# Side-chain swaps in a minibinder against a Paenibacillus GreA/GreB protein

The starting design is a 91-residue minibinder that sits against a helical face of its target, a GreA/GreB transcription elongation factor C-terminal domain-containing protein from Paenibacillus. All structures and changes in binding described here are predictions, not measurements.

Target sequence: MNHSLLLQTSRTQLVKQLLYFDEERNGFLNHYYPGKHPQRKQAEELINRYCTVLEQLLSDYSEEKLCSSVLIGSRLDLRYLADGYIDTYTIVFPAYTDPAEGKISWLSPLGMQLLMAQRNHEYELEVPSGKISVMIDNISFENSGEVDSAV

Starting binder: NIRIDVELDDNEDNDRIIRYSMFFLPAVLGGVEVERLSKDRFTIEVDASKVASLKIRVERDEDGRIVRVTVTARAADSEETETLNIRVRRR

Backbone model:
């Protein structure tokens, strides 16, 4: 695998995400949160924070920084601290959700909590059964961050 | 190396156009340097042997105002052409 080519392909995908959120944000939110959906404002605030993270990353881009926090397109190993069990997820745009391949939307309850989480930091996640403690052991960018089509 | 000096018309979105160009060109071409000189000006310096194509197209409305900037680039070692379409926001 050519790491240099993967790194540049990942960089291009992230630039396209940044422009997508700049130009297509309202269309995206209208599609997934029509009207005055109560979660629309929360999603918009998350987009704002994510775009700030992307700009910082793209201004001083490296593989180390690409793999230090969870982005849309990242594959991550999520370790449950209570029993050591590990789940693997890939964070994607909603159109590319695929539970059989572990691809979860960044808009899902789990995806929204994992987005921008840092590698090797401990987090408490809100799940239907209550709160659970986790750590993200590994992050890799799998070029799974293609933006939704503008619909 | 080739050096390309770009000067945009006075436009309230020049900051966006330059900023997205500064993110995009290094992502596609690799090893290119883009330096911002002012609110309207930036330079691109690139090893010509690493570039297959680089095009910057400007679309204008009937009043001569920029409405879209399209940056198209392909690295010499790539079969894929990448395109970034920046729509100018009106305020």
């Amino acid at each position: 695998m050519n790491h240099s080519l993967l790194l540049q392909t990942s960089r291009t995908q992230l630039v396209k995400q940044l422009l997508y959120f700049d130009e297509e944000r309202n269309g995206f939110l209208n599609h997934y949160y029509p009207g005055k959906h109560p979660q629309r404002k929360q999603a918009e605030e998350l987009i704002n924070r994510y775009c700030t993270v992307l700009e910082q990353l793209l201004s001083d881009y490296s593989e180390e920084k690409l793999c230090s926090s969870v982005l849309i397109g990242s594959r991550l190993d999520l370790r449950y601290l209570a029993d050591g069990y590990i789940d693997t997820y890939t964070i994607v745009f909603p159109a590319y959700t695929d539970p059989a391949e572990g691809k979860i939307s960044w808009l899902s309850p789990l995806g929204m909590q994992l987005l921008m989480a840092q590698r090797n930091h401990e987090y408490e996640l809100e799940v239907p059964s209550g709160k659970i403690s986790v750590m993200i052991d590994n992050i890799s960018f799998e070029n799974s961050g293609e933006v939704d089509s503008a619909v | 190396n080739i050096r390309i000096d770009v000067e945009l018309d006075d436009n309230e979105d020049n900051d966006r156009i330059i900023r997205y160009s500064m993110f995009f060109l290094p992502a596609v071409l690799g090893g290119v340097e883009v330096e911002r000189l002012s609110k309207d000006r930036f330079t691109i310096e690139v090893d010509a042997s690493k570039v297959a194509s680089l095009k910057i197209r400007v679309e204008r409305d009937e009043d001569g105002r920029i409405v879209r900037v399209t940056v198209t680039a392909r690295a010499a070692d790539s079969e894929e052409t990448e395109t970034l379409n920046i729509r100018v926001r009106r305020r």

The binder presents its first helix and sixth strand. From the helix, Tyr20, Phe23, Phe24 and Ala27 cover a largely nonpolar stretch that includes the target's Val15, Leu18, Leu19 and Leu58, with Leu84 joining from the strand. Nearby, the binder's Arg16, Arg87 and Arg89 meet the target's acidic Asp22, Glu23 and Glu24, and binder Glu82 pairs with target Lys16. Each trial alters the best design so far and is judged against it.

## Trial 1. L84K

Binder Leu84, on the sixth strand, packs against target Leu19. With lysine in its place, the design ranks lower. No reliable bound arrangement emerges, plausibly because a charged group is a poor partner for leucine.

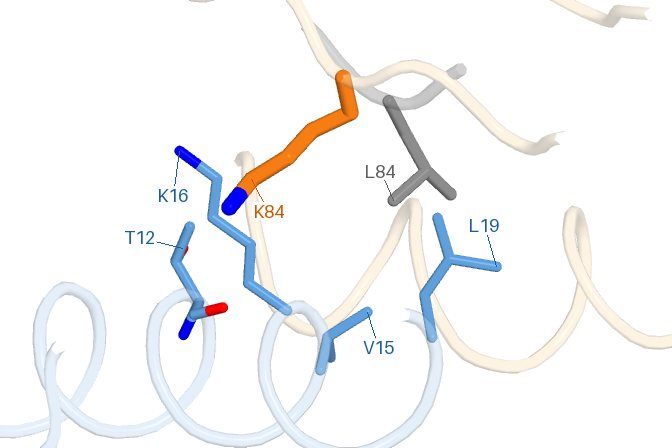
L84K on the earlier pose near target Val15, Lys16 and Leu19, with the old side chain gray, the new one orange and target residues blue. The close-ups each come from a single predicted structure, whose polar contacts are dashed; the description keeps to bonds found in a majority of the models.

## Trial 2. R87E

On the same strand, Arg87 forms salt bridges with target Glu23 and Glu24, and also packs against Glu23 and hydrogen-bonds to it through the backbone. Swapping in glutamate reduces predicted binding. The binder's placement becomes uncertain, as might be expected when attraction to an acidic patch turns into repulsion.

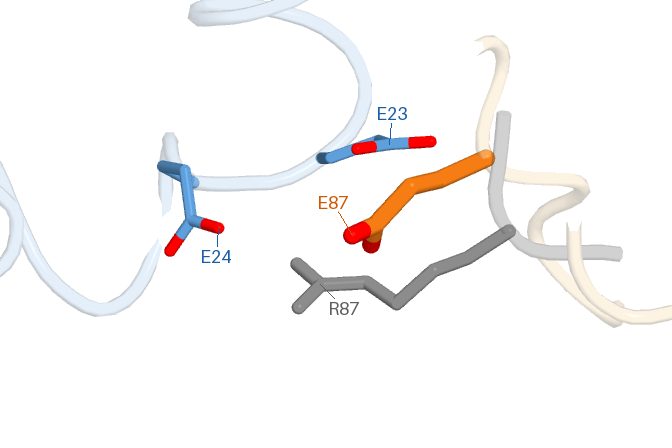
R87E on the earlier pose, beside target Glu23 and Glu24.

## Trial 3. Y20E

Tyr20, in the binder's helix, lies against target Leu18, Leu19 and Asp22 and hydrogen-bonds to Asp22. Predicted binding is essentially unchanged with glutamate, and the swap is not kept.

Glu20 rests on target Leu19 and Glu23, close to the like charges of Asp22 and Glu23. Binder Arg19 replaces Arg16 in pairing with Asp22, and Ala27 gains contacts with target Gln8 and Val15, while Glu82 leaves target Thr12 and Arg87 loses its backbone hydrogen bond. The gains may offset the losses.

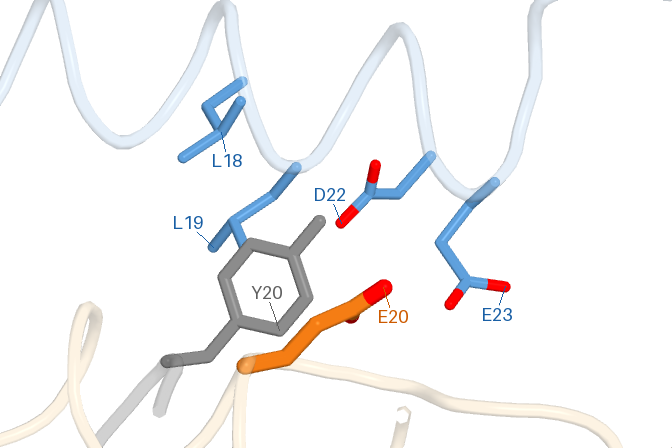
Y20E with target Leu18, Leu19, Asp22 and Glu23.

## Trial 4. F23N and G30Y

Helix residue Phe23 packs against target Val15, Leu18, Glu55 and Leu58, whereas Gly30, in a binder loop, only grazes target Gln8. The pair of swaps is disfavored by the calculation. No dependable complex is modelled. Losing the ring from a nonpolar surface could be responsible, but so could the added bulk at position 30.

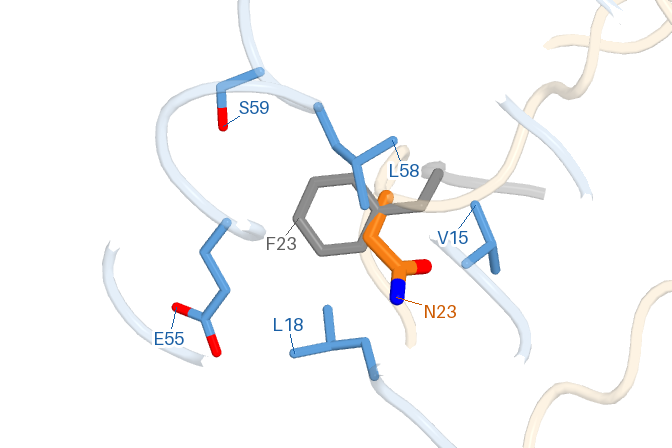
F23N on the earlier pose, among target Val15, Leu18, Glu55 and Leu58.

## Trial 5. F23I

Isoleucine alone now replaces the binder's Phe23, the ring lying on target Val15, Leu18, Glu55 and Leu58. Computed binding goes down, and the bound position is poorly defined. Nonpolar character seems insufficient here: a shorter, branched side chain probably cannot span the surface that the flat ring covers.

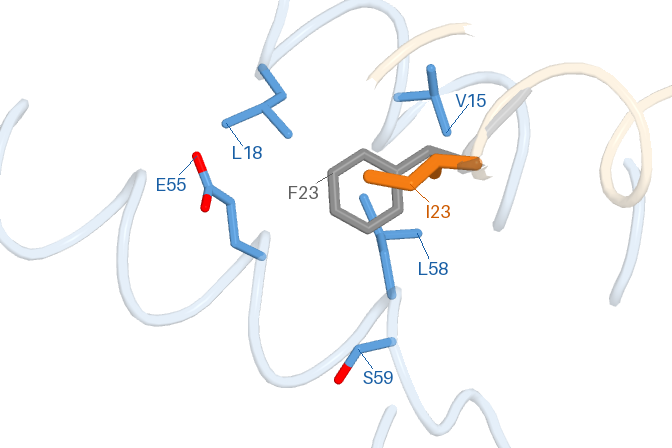
F23I with target Val15, Leu18, Glu55 and Leu58.

## Trial 6. A27D

Ala27, further along the helix, sits against target Arg11 and Thr12. The aspartate variant ranks lower and has no settled placement. Although pairing with Arg11 might seem possible, this close contact may leave too little room or water for a carboxylate.

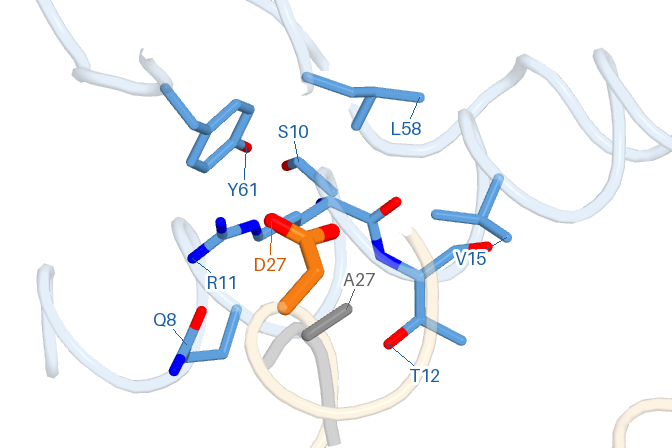
A27D on the earlier pose, near target Gln8, Arg11, Thr12 and Val15.

## Trial 7. L84E

Binder Leu84, the strand's contact with target Leu19, is swapped for glutamate. Predicted binding is reduced, with no convincing docked structure. Since both charges fare poorly here, the likely cost is the loss of nonpolar packing.

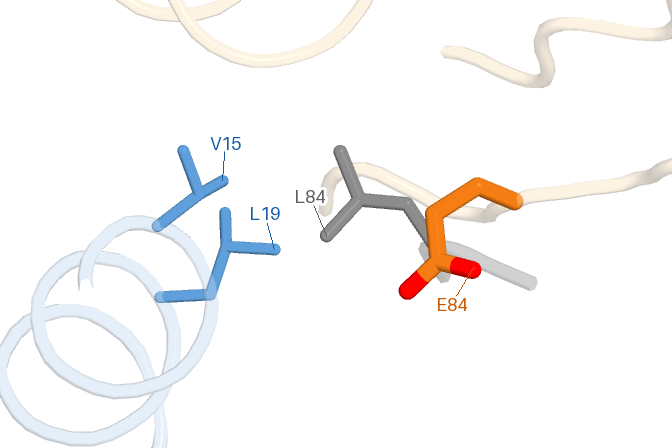
L84E beside target Val15 and Leu19.

## Trial 8. F23K

Lysine takes the place of binder Phe23, whose contacts include acidic target Glu55 as well as Val15, Leu18 and Leu58. The calculation disfavors the swap and cannot place the binder securely. Any attraction to Glu55 apparently fails to repay the loss of the ring, which fits the other variants at this position.

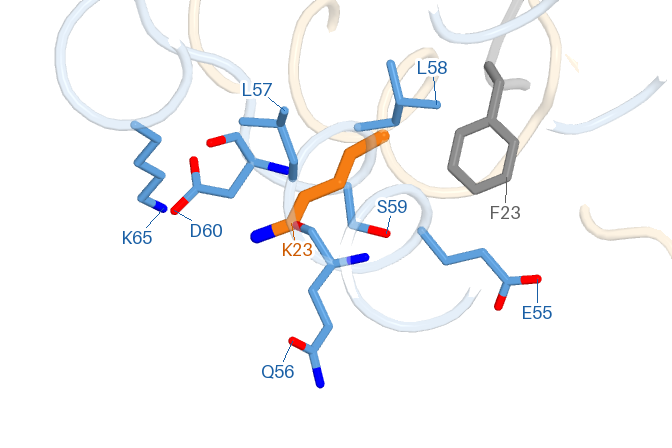
F23K on the earlier pose, near target Glu55, Leu58 and Ser59.

## Trial 9. R87F

Binder Arg87, which packs on target Glu23 and pairs with Glu23 and Glu24, becomes phenylalanine. Computed binding goes down, and the arrangement of the complex is left in doubt. Together with R87E, this suggests that the positive charge matters, since a large neutral group does not stand in for it.

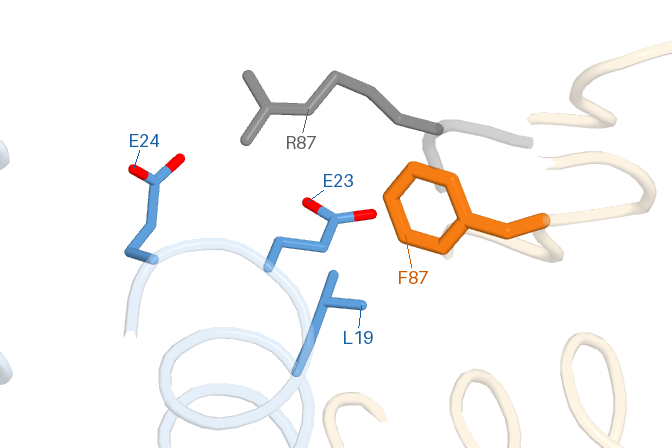
R87F on the earlier pose, with target Leu19, Glu23 and Glu24.

## Trial 10. M22H

Met22 belongs to the binder's helix but makes no lasting contact with the target. With histidine there, the design ranks higher, and it becomes the best design so far. His22 makes no lasting contact either, so the contacts do not explain the gain; an indirect effect on the helix is possible.

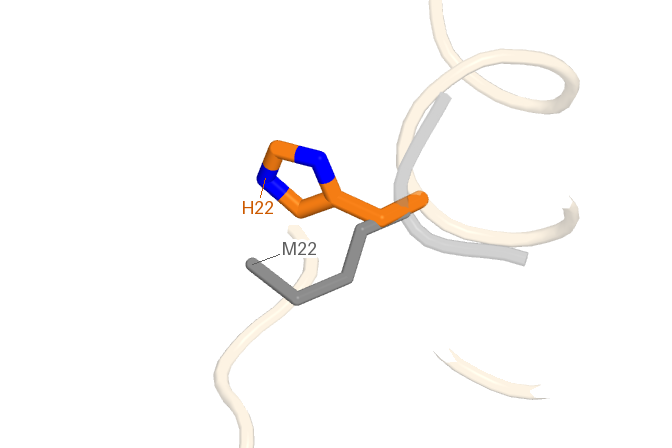
M22H, with no target residue near enough to be drawn.

## Trial 11. R19N and I86N

In the design carrying His22, helix residue Arg19 forms a salt bridge with target Glu55, while Ile86 on the strand brushes target Leu19 and Glu23. Changing both to asparagine greatly reduces predicted binding. No trustworthy pose remains. The missing salt bridge is a plausible cause, though asparagine might also unsettle the strand, and the effects cannot be separated.

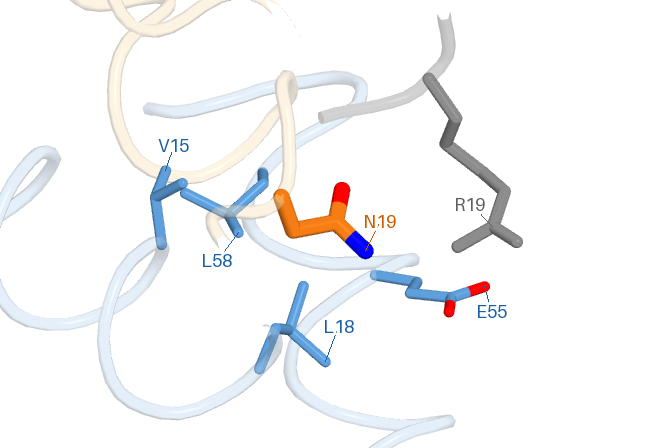
R19N on the earlier pose, near target Leu18, Glu55 and Leu58.

## Trial 12. F23I and A27Y

Both swaps lie in the binder's helix, where Phe23 covers target Val15, Leu18, Glu55 and Leu58 and Ala27 meets target Arg11 and Thr12. The variant ranks far lower and lacks a well-defined bound position. F23I was already disfavored alone in the starting design. Tyrosine may add crowding, but its share is unknown.

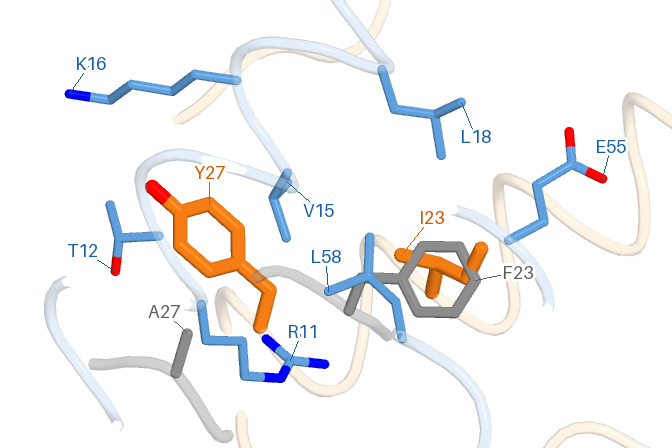
F23I and A27Y with target Arg11, Thr12, Val15, Leu18 and Leu58.

## Trial 13. F24E

Helix residue Phe24 now rests on target Thr12 and Val15. When it becomes glutamate, computed binding goes down sharply. The model finds no reliable way to seat the binder, probably because a charge has replaced a ring that shielded nonpolar surface.

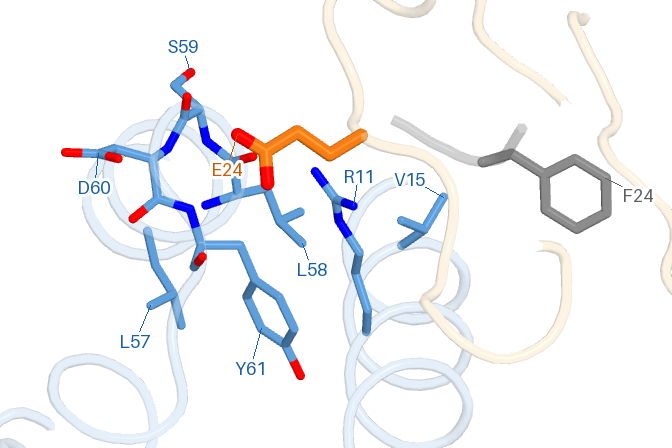
F24E on the earlier pose, with target Arg11, Val15 and Leu58.

## Trial 14. P26L

Pro26 lies within the binder's helix and at this stage only skims target Arg11. Leucine is strongly favored by the calculation, and it joins His22 in the best design so far.

Leu26 touches Arg11 just as lightly, but binder Tyr20 gains a hydrogen bond to the backbone of target Leu18. Proline lacks the amide hydrogen needed for regular helical bonding, so its removal may let the helix settle better against the target.

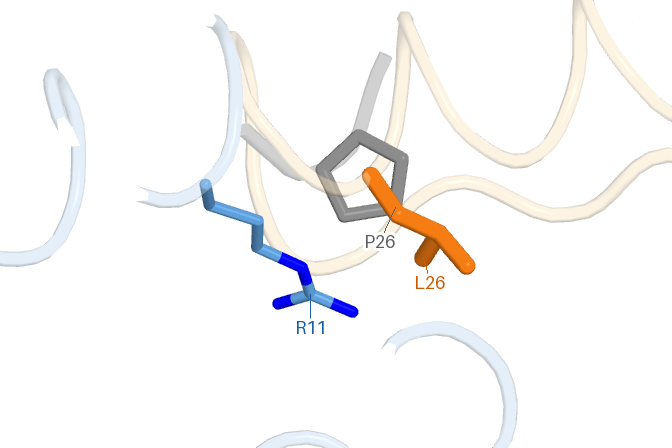
P26L beside target Arg11.

## Trial 15. R19F

Binder Arg19, the salt-bridge partner of target Glu55, is now changed on its own, to phenylalanine. Predicted binding is much reduced, and the pose becomes unreliable. Neither this ring nor the asparagine tried earlier can supply a positive charge, which points to the pairing with Glu55 as important.

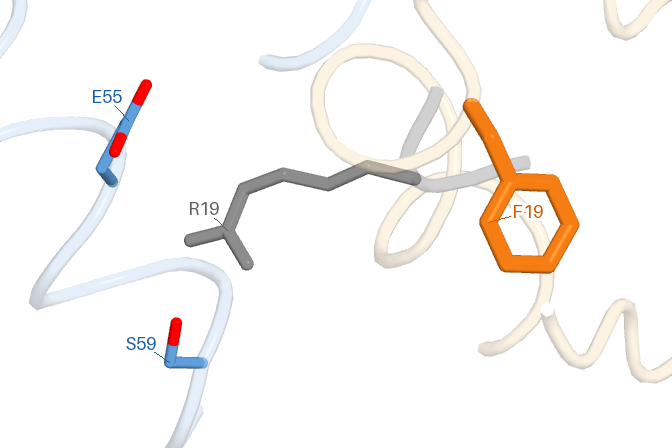
R19F on the earlier pose, near target Glu55 and Ser59.

## Trial 16. V28E

Val28, in the binder's helix, makes only marginal contact with target Thr12. The design with glutamate ranks far lower.

Glu28 packs against Thr12 and hydrogen-bonds to it. However, binder Tyr20 loses its hydrogen bonds to target Asp22 and the Leu18 backbone, and binder Phe23 comes away from Leu18. The new contact at the edge seems to shift the helix at the expense of its central fit.

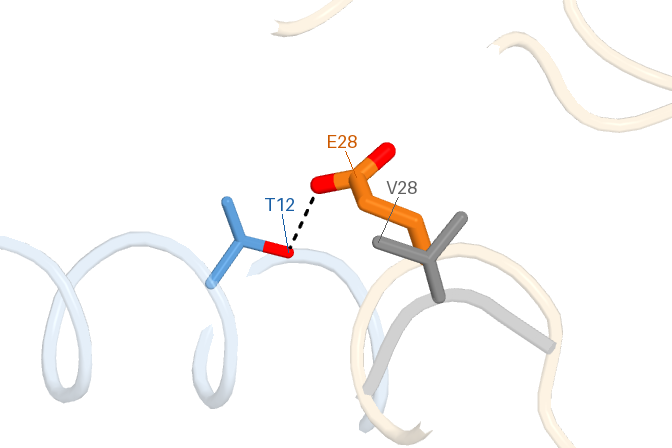
V28E beside target Thr12.

## Trial 17. R89H

From a binder loop, Arg89 makes a salt bridge with target Asp22. Histidine here is disfavored by the calculation. It only brushes Asp22 and Glu23, and is probably too short and too seldom charged to keep the pairing.

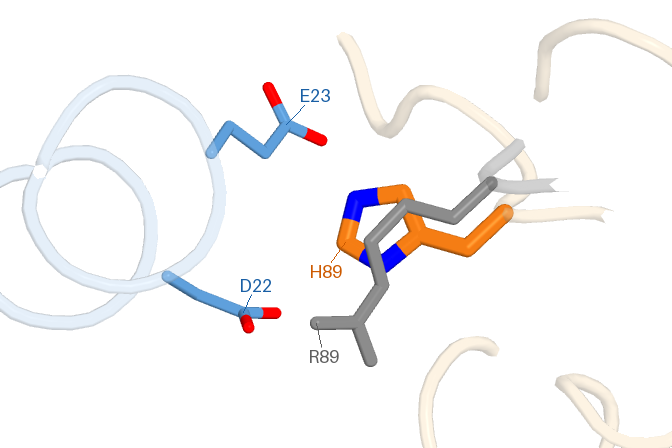
R89H with target Asp22 and Glu23.

## Trial 18. S21I and A75H

Neither Ser21 in the binder's helix nor Ala75 on its fifth strand is in sustained contact with the target. With isoleucine and histidine in their respective places, predicted binding is improved, and both swaps are kept. The new residues also make no sustained contact, so the gain is unexplained and cannot be assigned to either one.

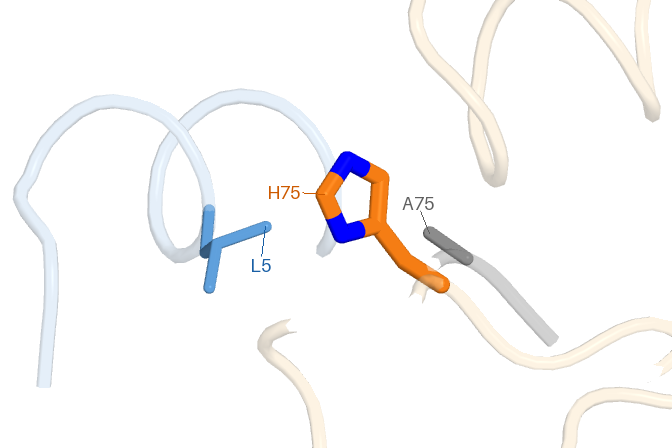
A75H near target Leu5.

## The final design and what the target asks of a binder

The best design overall carries S21I, M22H, P26L and A75H. It ranks far higher than the start, and its interface is modelled with confidence.

Final binder: NIRIDVELDDNEDNDRIIRYIHFFLLAVLGGVEVERLSKDRFTIEVDASKVASLKIRVERDEDGRIVRVTVTARHADSEETETLNIRVRRR

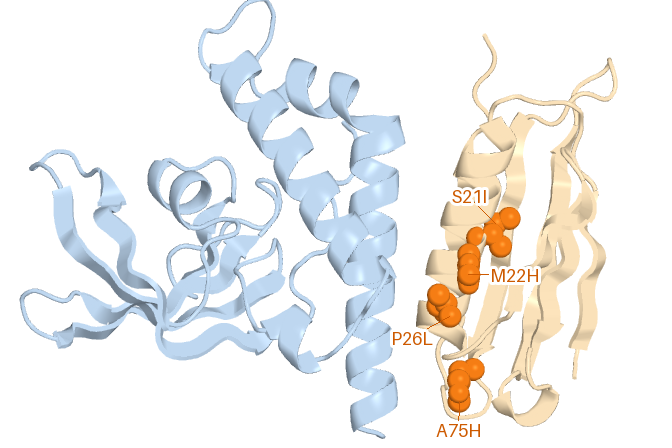
The final complex, with the target pale blue, the binder pale orange and side chains that differ from the start as orange spheres.

The predictions favor a nonpolar center. Binder Phe23 covers target Val15, Leu18 and Leu58, and none of the alternatives tried matches its ring. Leucine suits position 84, against target Leu19, and alanine suits position 27, against target Arg11 and Thr12. Phenylalanine is preferred to glutamate at 24, although it is not among the final design's main contacts. Tyr20 both packs and hydrogen-bonds, yet glutamate was tolerated there in the starting design.

Around this center, the calculations favor long, positive side chains: binder Arg19 for target Glu55, Arg87 for Glu23 and Glu24, and Arg89 for Asp22. The salt bridges made by binder Arg16 and Glu82 persist, but neither residue was swapped.

The predictions argue against charges at binder positions 23, 24, 27 and 84, against giving up the tested arginines, and against an edge contact such as Glu28 that comes at the center's expense. Every retained swap lies where the binder has little or no contact with the target, and the largest predicted gain comes from replacing a helix proline. This suggests keeping the contact residues and refining the structure that holds them in place.